The target was a DUF2384 domain-containing protein from Pseudomonadota.

Target sequence: MTNANAALNSAQSRKTMSGAGLRTFFNIADLWKLNGKECMTLLGVTNESTYYKWKKNPDCCTLARDTLERLSYILGIYKALQILLPREDAADDWIKKANNAPLFNGRSALDRMLSGNVVDLFIVRQYLDAQRGGI

Starting nanobody, numbered sequentially along the chain: EVQLQASGGGLVQPGGSLRLSCAASGISVRDYLMSWYRQAPGKQREVVATIIPSGSTAYQDSVEGRFTISRDMAKNTVYLQMNSLKPEDTAVYFCNAAIIDGSLLEYWGQGTQVTVSS

The predicted pose of the binder on its target:
């Protein structure tokens, strides 16, 4: 492992991760029945033409680090739900259900995730990791 | 090393059927978001069907009711049953496995050509 290999991989890795992340995200968004506004909020994108360009051609662009971080948390949340809630309809619906845990205070996890802040995605991910009994 | 080997393409008349197979090694198809994509000449690659670890499926509107994605855990293989084929289904079909652990990684199989012509 060398610094030269790390430098060569960062831009290429981000482009590869961008395509993979967007494709996987839109598949999950379909399963969660998210609308376009919700998807834009989760991705941290405000320009509709940029959003629909990503949706139509996930290989178009290299995403910013903030967007890649958001994708990583969102996919991690999805995976944690599939582990915690093996019944297929329960896992796919949990994100929208009201939740009385103190973190959500009667609102859904999706409501928290839709704050527009990346830290709230991280917090939801951390909550689910704690529910799996692991650190 | 992860490998996805897609097969089952061919030439078929409109209204015909084909079954595509994607044999995986190095990963378990149970643990990945498995998808079939297709790419027609001059067009962008598009998702056709997806099956997730829980077993839930999703389909592109144009193929819903005609195509069925399934998997066989014992053979570590994902299938795409394509019925009532139309000329617009002509494309190279690709198998995809997406890692859903936040690493934003995926694996692609080699394409298999499906041609629907009268």
């Amino acid at each position: 492992m060398t610094n030269a290999n790390a430098a060569l991989n960062s831009a290429q890795s981000r482009k590869t991760m961008s395509g993979a992340g967007l494709r996987t995200f839109f598949n999950i968004a379909d399963l969660w029945k998210l609308n376009g506004k919700e998807c834009m909020t989760l991705l941290g994108v405000t320009n509709e033409s940029t959003y629909y360009k990503w949706k139509k051609n996930p290989d178009c662009c290299t995403l910013a680090r903030d967007t890649l971080e958001r994708l990583s948390y969102i996919l991690g949340i999805y995976k944690a739900l599939q582990i915690l809630l093996p019944r297929e309809d329960a896992a796919d619906d949990w994100i929208k259900k009201a939740n009385n845990a103190p973190l959500f205070n009667g609102r859904s996890a999706l409501d928290r995730m839709l704050s527009g802040n990346v830290v709230d995605l991280f917090i939801v991910r951390q909550y689910l990791d704690a529910q799996r009994g692991g650190i | 090393e992860v490998q996805l080997q897609a097969s089952g393409g061919g030439l078929v008349q409109p209204g015909g059927s084909l079954r595509l197979s994607c044999a995986a090694s190095g990963i378990s198809v149970r643990d990945y978001l498995m998808s079939w994509y297709r790419q027609a000449p001059g067009k962008q690659r598009e998702v056709v069907a997806t099956i997730i670890p829980s077993g839930s499926t999703a389909y592109q509107d144009s193929v819903e009711g005609r195509f069925t994605i399934s998997r066989d855990m014992a053979k570590n293989t994902v299938y795409l049953q394509m019925n009532s084929l139309k000329p617009e289904d002509t494309a190279v079909y690709f198998c995809n496995a997406a890692i859903i652990d936040g690493s934003l990684l995926e694996y692609w199989g080699q394409g298999t050509q499906v041609t629907v012509s009268s």

All structures here were computed, and every effect on binding is a judgment drawn from a predicted interface rather than a measurement.

## Round 1: CDR2 and CDR3 together

We begin with I52V and S54R in the nanobody's CDR2, plus L104V and L105R in CDR3. Together they were predicted to improve binding, and all four were carried forward.

Val52 packed against the target's Leu31, as isoleucine had. Ser54 had rested on the target's Glu88, whereas Arg54 reached Gln82 and Pro86, packing against them and hydrogen bonding to their backbone. Leu104 had lain against the target's Met17, Gly21, Leu68 and Leu71, while the shorter Val104 sat on Ala20 and Thr24. Position 105 went from grazing the target to having no consistent contact.

Nearby, the binder's Ile100 gained packing on the target's Thr24 and Leu75 and a backbone hydrogen bond to Lys79, while binder residues Leu33, Ala98 and Gly102 lost contacts. CDR3 seemed to have reseated itself, but no single mutation could take the credit.

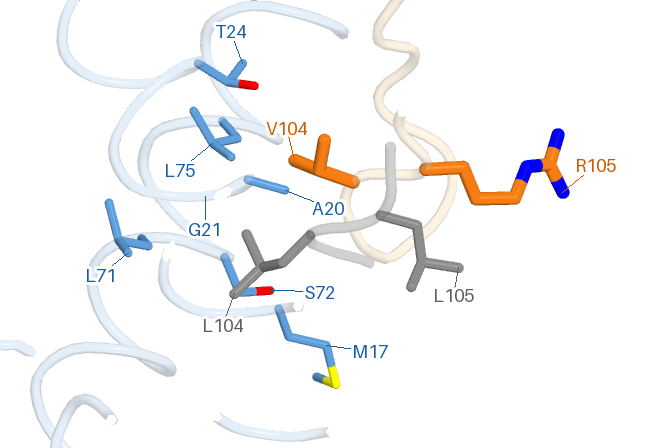
L104V and L105R near target residues including Met17, Ala20 and Thr24, with old side chains in gray, new ones in orange and the target's residues in blue. Each close-up shows one of several predicted models, with close polar atoms joined by dashes; the text goes by what most predictions agree on, which may be fewer bonds.

## Round 2: Position 100

Next came I100L in CDR3, which was predicted to destabilize the complex severely and was dropped.

Ile100 had nestled among the target's Thr24, Leu75, Tyr78 and Lys79. With leucine, the nanobody could no longer be placed reliably, so there were no new contacts to inspect. Both side chains are hydrophobic and the same size, but isoleucine branches closer to the backbone. That suggests this patch was sensitive to shape.

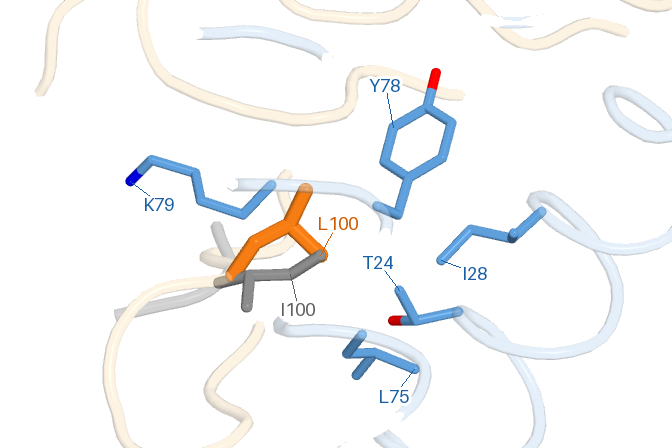
I100L beside the target's Thr24, Ile28, Leu75, Tyr78 and Lys79.

## Round 3: Positions 54, 56, 98 and 104

This round combined R54S and S56G in CDR2 with A98R and V104L in CDR3. The set was predicted to weaken binding greatly, and the round 1 design stayed in place.

The mutations removed the arginine that bonded to the target's Gln82 and Pro86 and the serine that bonded to its Asp92. They also added bulk at two positions beside its Thr24. No trustworthy binding arrangement emerged, and this round alone could not assign the blame.

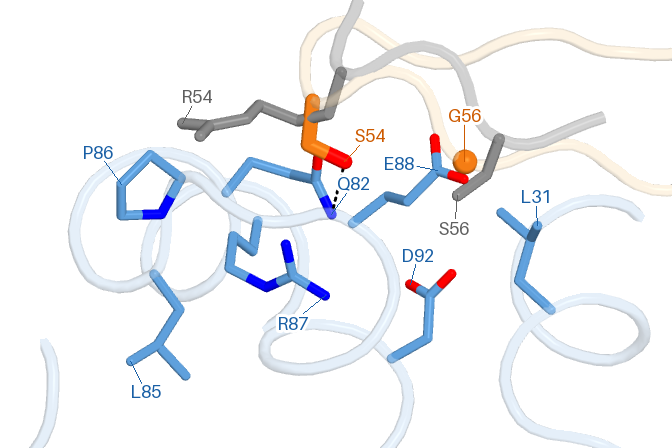
R54S and S56G with target residues including Gln82, Pro86, Glu88 and Asp92.

## Round 4: Position 98

On its own, A98E in CDR3 was predicted to impair binding sharply, so alanine stayed.

Ala98 had only brushed the target's Thr24, and the glutamate variant had no dependable docked position. A residue with little contact can still have little room. A longer, charged side chain may simply not have fitted against this helix, which would also be consistent with the previous round's arginine.

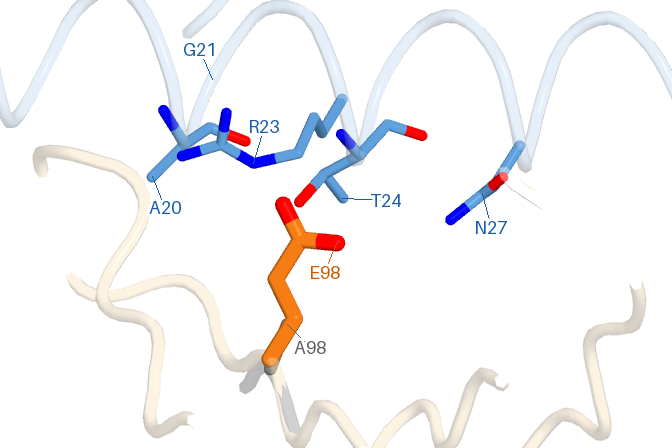
A98E, laid onto the earlier design's pose, near the target's Ala20, Arg23, Thr24 and Asn27.

## Round 5: Position 102

G102N, also in CDR3, was predicted to weaken binding and was set aside.

Gly102 had made no lasting contact, and Asn102 only grazed the target's Ser72. Elsewhere, the binder's Ala58 lost its packing on the target's Leu31. These contacts explained little. Glycine allows backbone angles that other residues find costly, so perhaps the loop relied on that freedom.

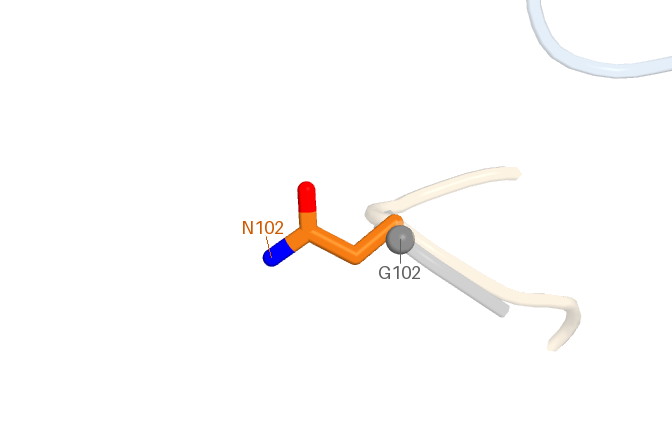
G102N, with no target residue close enough to be drawn.

## Round 6: Position 101

One residue back, D101N was predicted to leave binding essentially unchanged, and it was not adopted.

Asp101 had been in marginal contact with the target's Lys79. The neutral Asn101 formed a hydrogen bond to that lysine, while the binder's Ala58 again came off the target's Leu31. The new bond brought no net gain, perhaps because it came at the cost of an attraction between opposite charges.

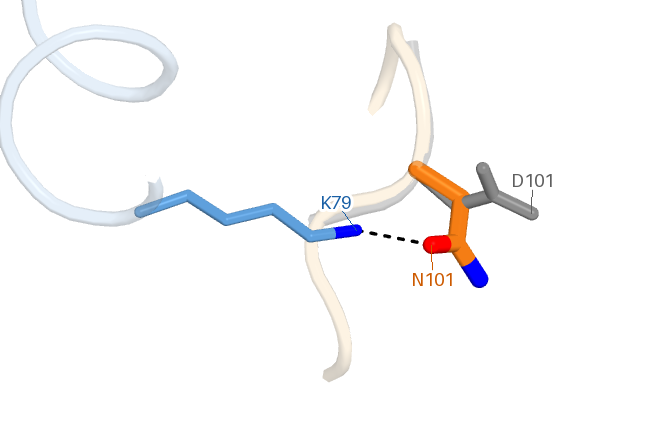
D101N beside the target's Lys79.

## Round 7: Position 56

Back in CDR2, S56R was predicted to stabilize the complex, and this variant became the best design so far.

Ser56 had hydrogen bonded to the target's Asp92. Arg56 made a salt bridge with that aspartate and packed against both it and Leu31. The binder's Arg54 also gained a hydrogen bond to the backbone of the target's Leu85, and the backbone of Gly55 bonded to the target's Glu88.

Arginine offers a long stem for packing and a positive tip for an acidic surface. Those benefits apparently outweighed the nearby positive charge of the target's Lys33.

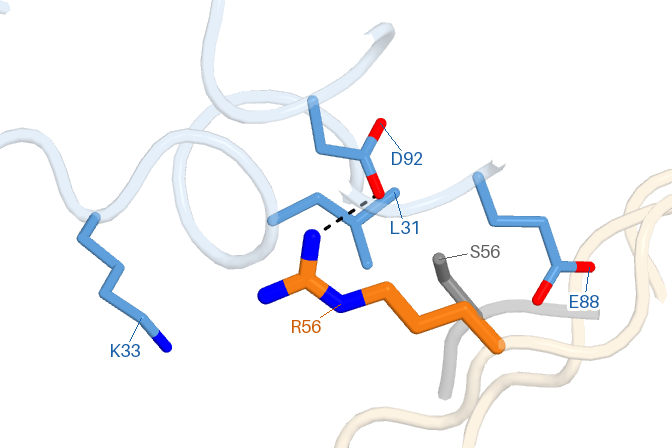
S56R among the target's Leu31, Lys33, Glu88 and Asp92.

## Round 8: Position 104

V104L, restoring the original CDR3 leucine, was predicted to destabilize the complex substantially. Valine was retained.

Notice that leucine touched more of the target, keeping valine's contacts with Ala20 and Thr24 and adding Met17 and Leu75. Yet over in CDR2, the binder's Gly55 lost its bond to the target's Glu88. One reading is that the extra bulk disturbed how the whole nanobody sat. The result also suggested that this position had contributed to the outcomes of rounds 1 and 3.

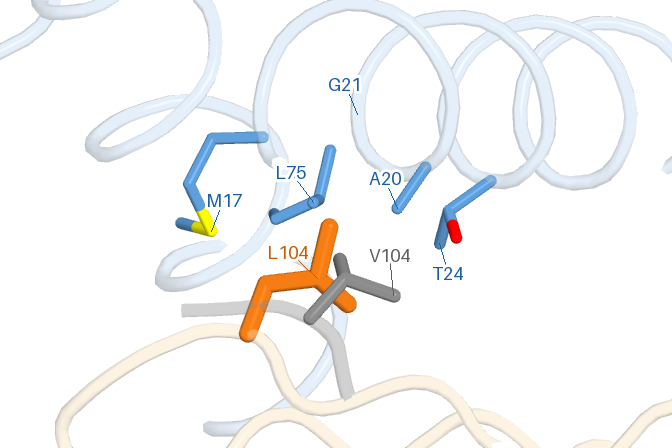
V104L against the target's Met17, Ala20, Gly21, Thr24 and Leu75.

## Round 9: Position 54

R54S, another return to a starting residue, was predicted to strengthen binding and was carried forward.

Arg54 had bonded to the backbone of the target's Gln82, Leu85 and Pro86 and packed on Pro86 and Glu88. Ser54 exchanged all that for a hydrogen bond to the target's Asp92. The binder's Gly55 lost its bond to Glu88, but Arg56 gained a salt bridge to the target's Asp93.

With arginine now at 56, a small polar neighbor may have let the loop meet the aspartates more comfortably. This same mutation had been part of round 3, which shows how little a combined result says about each member.

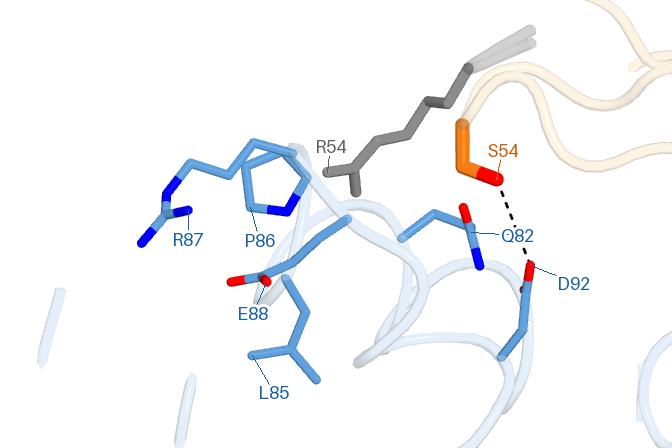
R54S with target residues including Gln82, Leu85, Pro86, Glu88 and Asp92.

## Round 10: Position 53

P53Y, next door in CDR2, was predicted to impair binding, and proline was kept.

Pro53 had lightly touched the target's Tyr78. Tyr53 packed on the target's Gln82, but the binder's Arg56 lost both its packing on Leu31 and its salt bridge to Asp93. Replacing a rigid proline with a large aromatic residue probably shifted the loop at the arginine's expense.

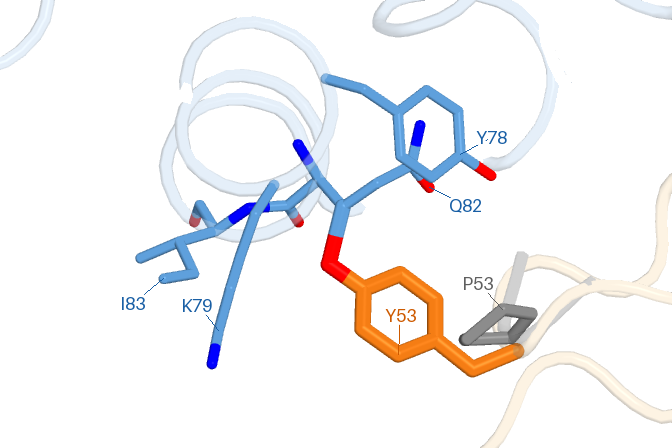
P53Y near the target's Tyr78, Lys79, Gln82 and Ile83.

## Round 11: Positions 54, 98, 100 and 102

Here S54H in CDR2 came with A98N, I100Q and G102K in CDR3. The combination was predicted to weaken binding drastically and was discarded.

No credible complex was obtained. The mutations had replaced the serine bonded to the target's Asp92, put a polar glutamine at the largely hydrophobic patch around its Leu75, and enlarged the small residues near its Thr24 and Ser72. Any of these could have contributed.

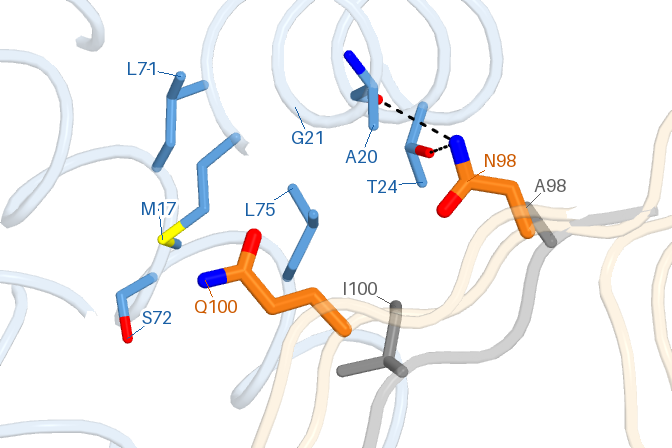
I100Q and A98N with target residues including Ala20, Thr24, Leu71 and Leu75.

## Round 12: Position 57

For T57D in CDR2, the predicted stability of the complex was about the same, and the best design so far kept its threonine.

Thr57 had just skimmed the target's Leu31, and Asp57 made no persistent contact. The binder's framework residue Tyr37 picked up a hydrogen bond to the target's Asn27, without evident benefit. Position 57 seemed peripheral enough to tolerate a charge.

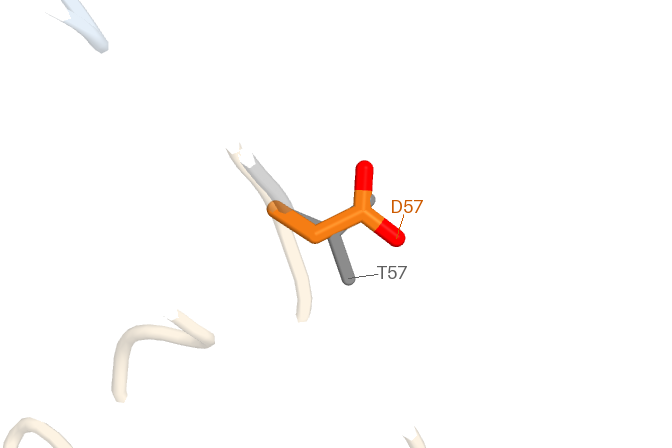
T57D, with no target residue near enough to be shown.

## Round 13: Positions 33, 98, 100 and 102

L33F in CDR1 was paired with A98D, I100V and G102D in CDR3. Together they were predicted to impair binding heavily, and none was kept.

Leu33 had sat loosely by the target's Thr24, Ile28 and Tyr78, and phenylalanine added bulk there. Valine shortened the well-packed Ile100, and aspartates replaced the small residues on either side. The variant could not be docked with confidence. The causes were inseparable, though positions 98, 100 and 102 had each proved sensitive alone.

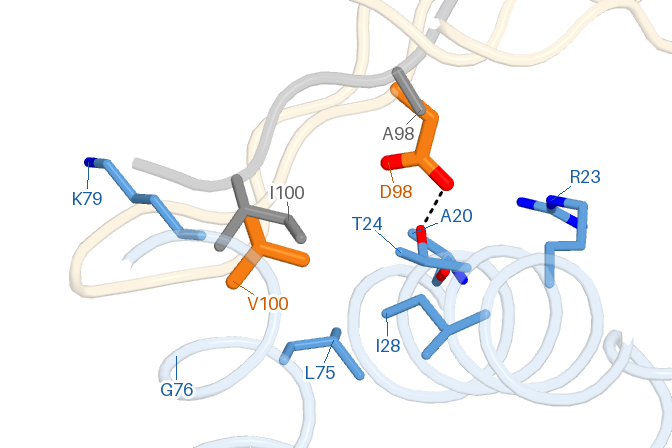
I100V and A98D with target residues including Arg23, Thr24, Leu75 and Lys79.

## Round 14: Position 50

T50N, at the start of CDR2, was predicted to destabilize the complex and was not carried forward.

Thr50 had packed on the target's Asn27. Asn50 kept that packing and added a hydrogen bond to the same residue, so the contacts did not account for the result. Possibly the branched threonine suited its strand better, or shielding a polar amide from water cost more than the bond returned.

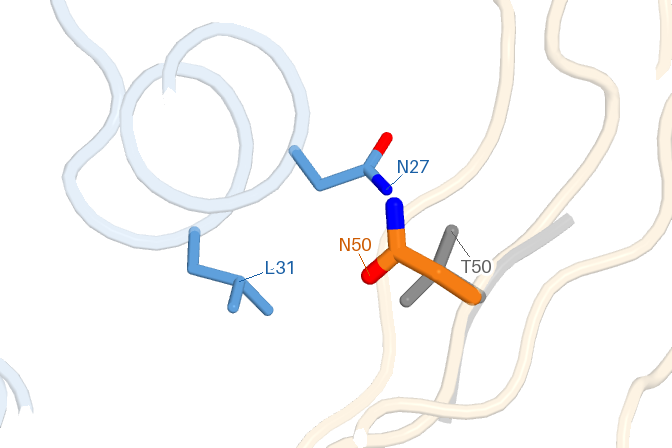
T50N beside the target's Asn27 and Leu31.

## Round 15: Position 106

E106M in CDR3 was predicted to weaken binding by a wide margin, so glutamate remained.

Glu106 had packed on the target's Ala20 and formed a salt bridge with its Arg23. With methionine, the binding arrangement became uncertain. Methionine has similar reach but no charge, which points to the salt bridge as an important anchor.

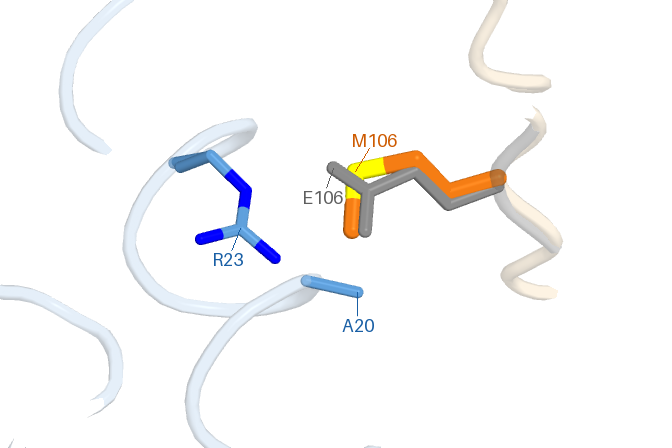
E106M, laid onto the earlier design's pose, next to the target's Ala20 and Arg23.

## Round 16: Position 52

V52S in CDR2 was predicted to improve binding, and it was kept.

Val52 had packed on the target's Leu31. Ser52 preserved that contact and added a hydrogen bond to the target's Asp92, although the binder's Arg56 lost its salt bridge to that residue. Elsewhere, the binder's Leu33 packed on Tyr78, Thr50 packed on Leu31, and Tyr37 hydrogen bonded to Asn27.

Position 52 lay between a leucine and an aspartate on the target. A small hydroxyl-bearing side chain could apparently serve both, as isoleucine and valine could not.

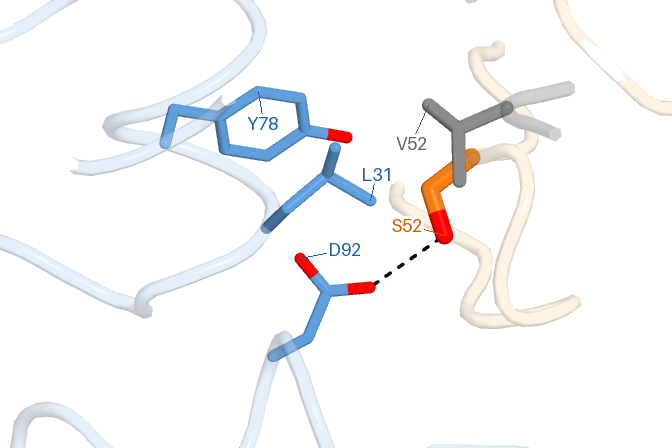
V52S among the target's Leu31, Tyr78 and Asp92.

## What this target wanted

The round 16 design was the best overall. It differed from the start by I52S, S56R, L104V and L105R, and was predicted to bind far more strongly, with a confidently modelled interface.

Final sequence: EVQLQASGGGLVQPGGSLRLSCAASGISVRDYLMSWYRQAPGKQREVVATISPSGRTAYQDSVEGRFTISRDMAKNTVYLQMNSLKPEDTAVYFCNAAIIDGSVREYWGQGTQVTVSS

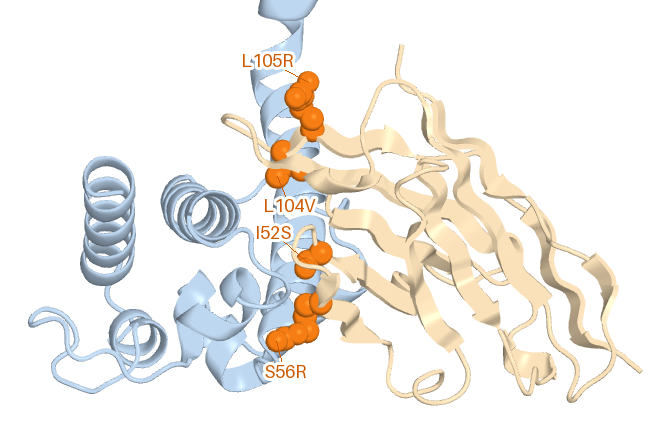
The whole final complex, with the target in pale blue, the binder in pale orange and the side chains that differ from the start as orange spheres.

So what did the predictions favor? In CDR3, they favored exact fit: Ile100 against the target's Thr24, Leu75, Tyr78 and Lys79, a compact Val104 on Ala20 and Thr24, and small residues at 98 and 102. They also favored a negative charge at 106 to meet the target's Arg23, against which the framework's Tyr37 and Trp108 packed.

In CDR2, they favored small hydrogen-bond donors at 52 and 54 for the target's Asp92, and a long, positive Arg56, which finally packed on Leu31 and formed salt bridges with Asp89 and Asp93. Thr50 and Pro53 were preferred to the alternatives tried. Positions 57 and 101 each tolerated a substitution, and Arg105 was never tested alone.

The predictions argued against adding bulk at 53, 98, 102 or 104, reshaping Ile100, or removing the charge at 106. They also argued against trusting an extra contact for its own sake, since a side chain could touch more of this target and still weaken predicted binding.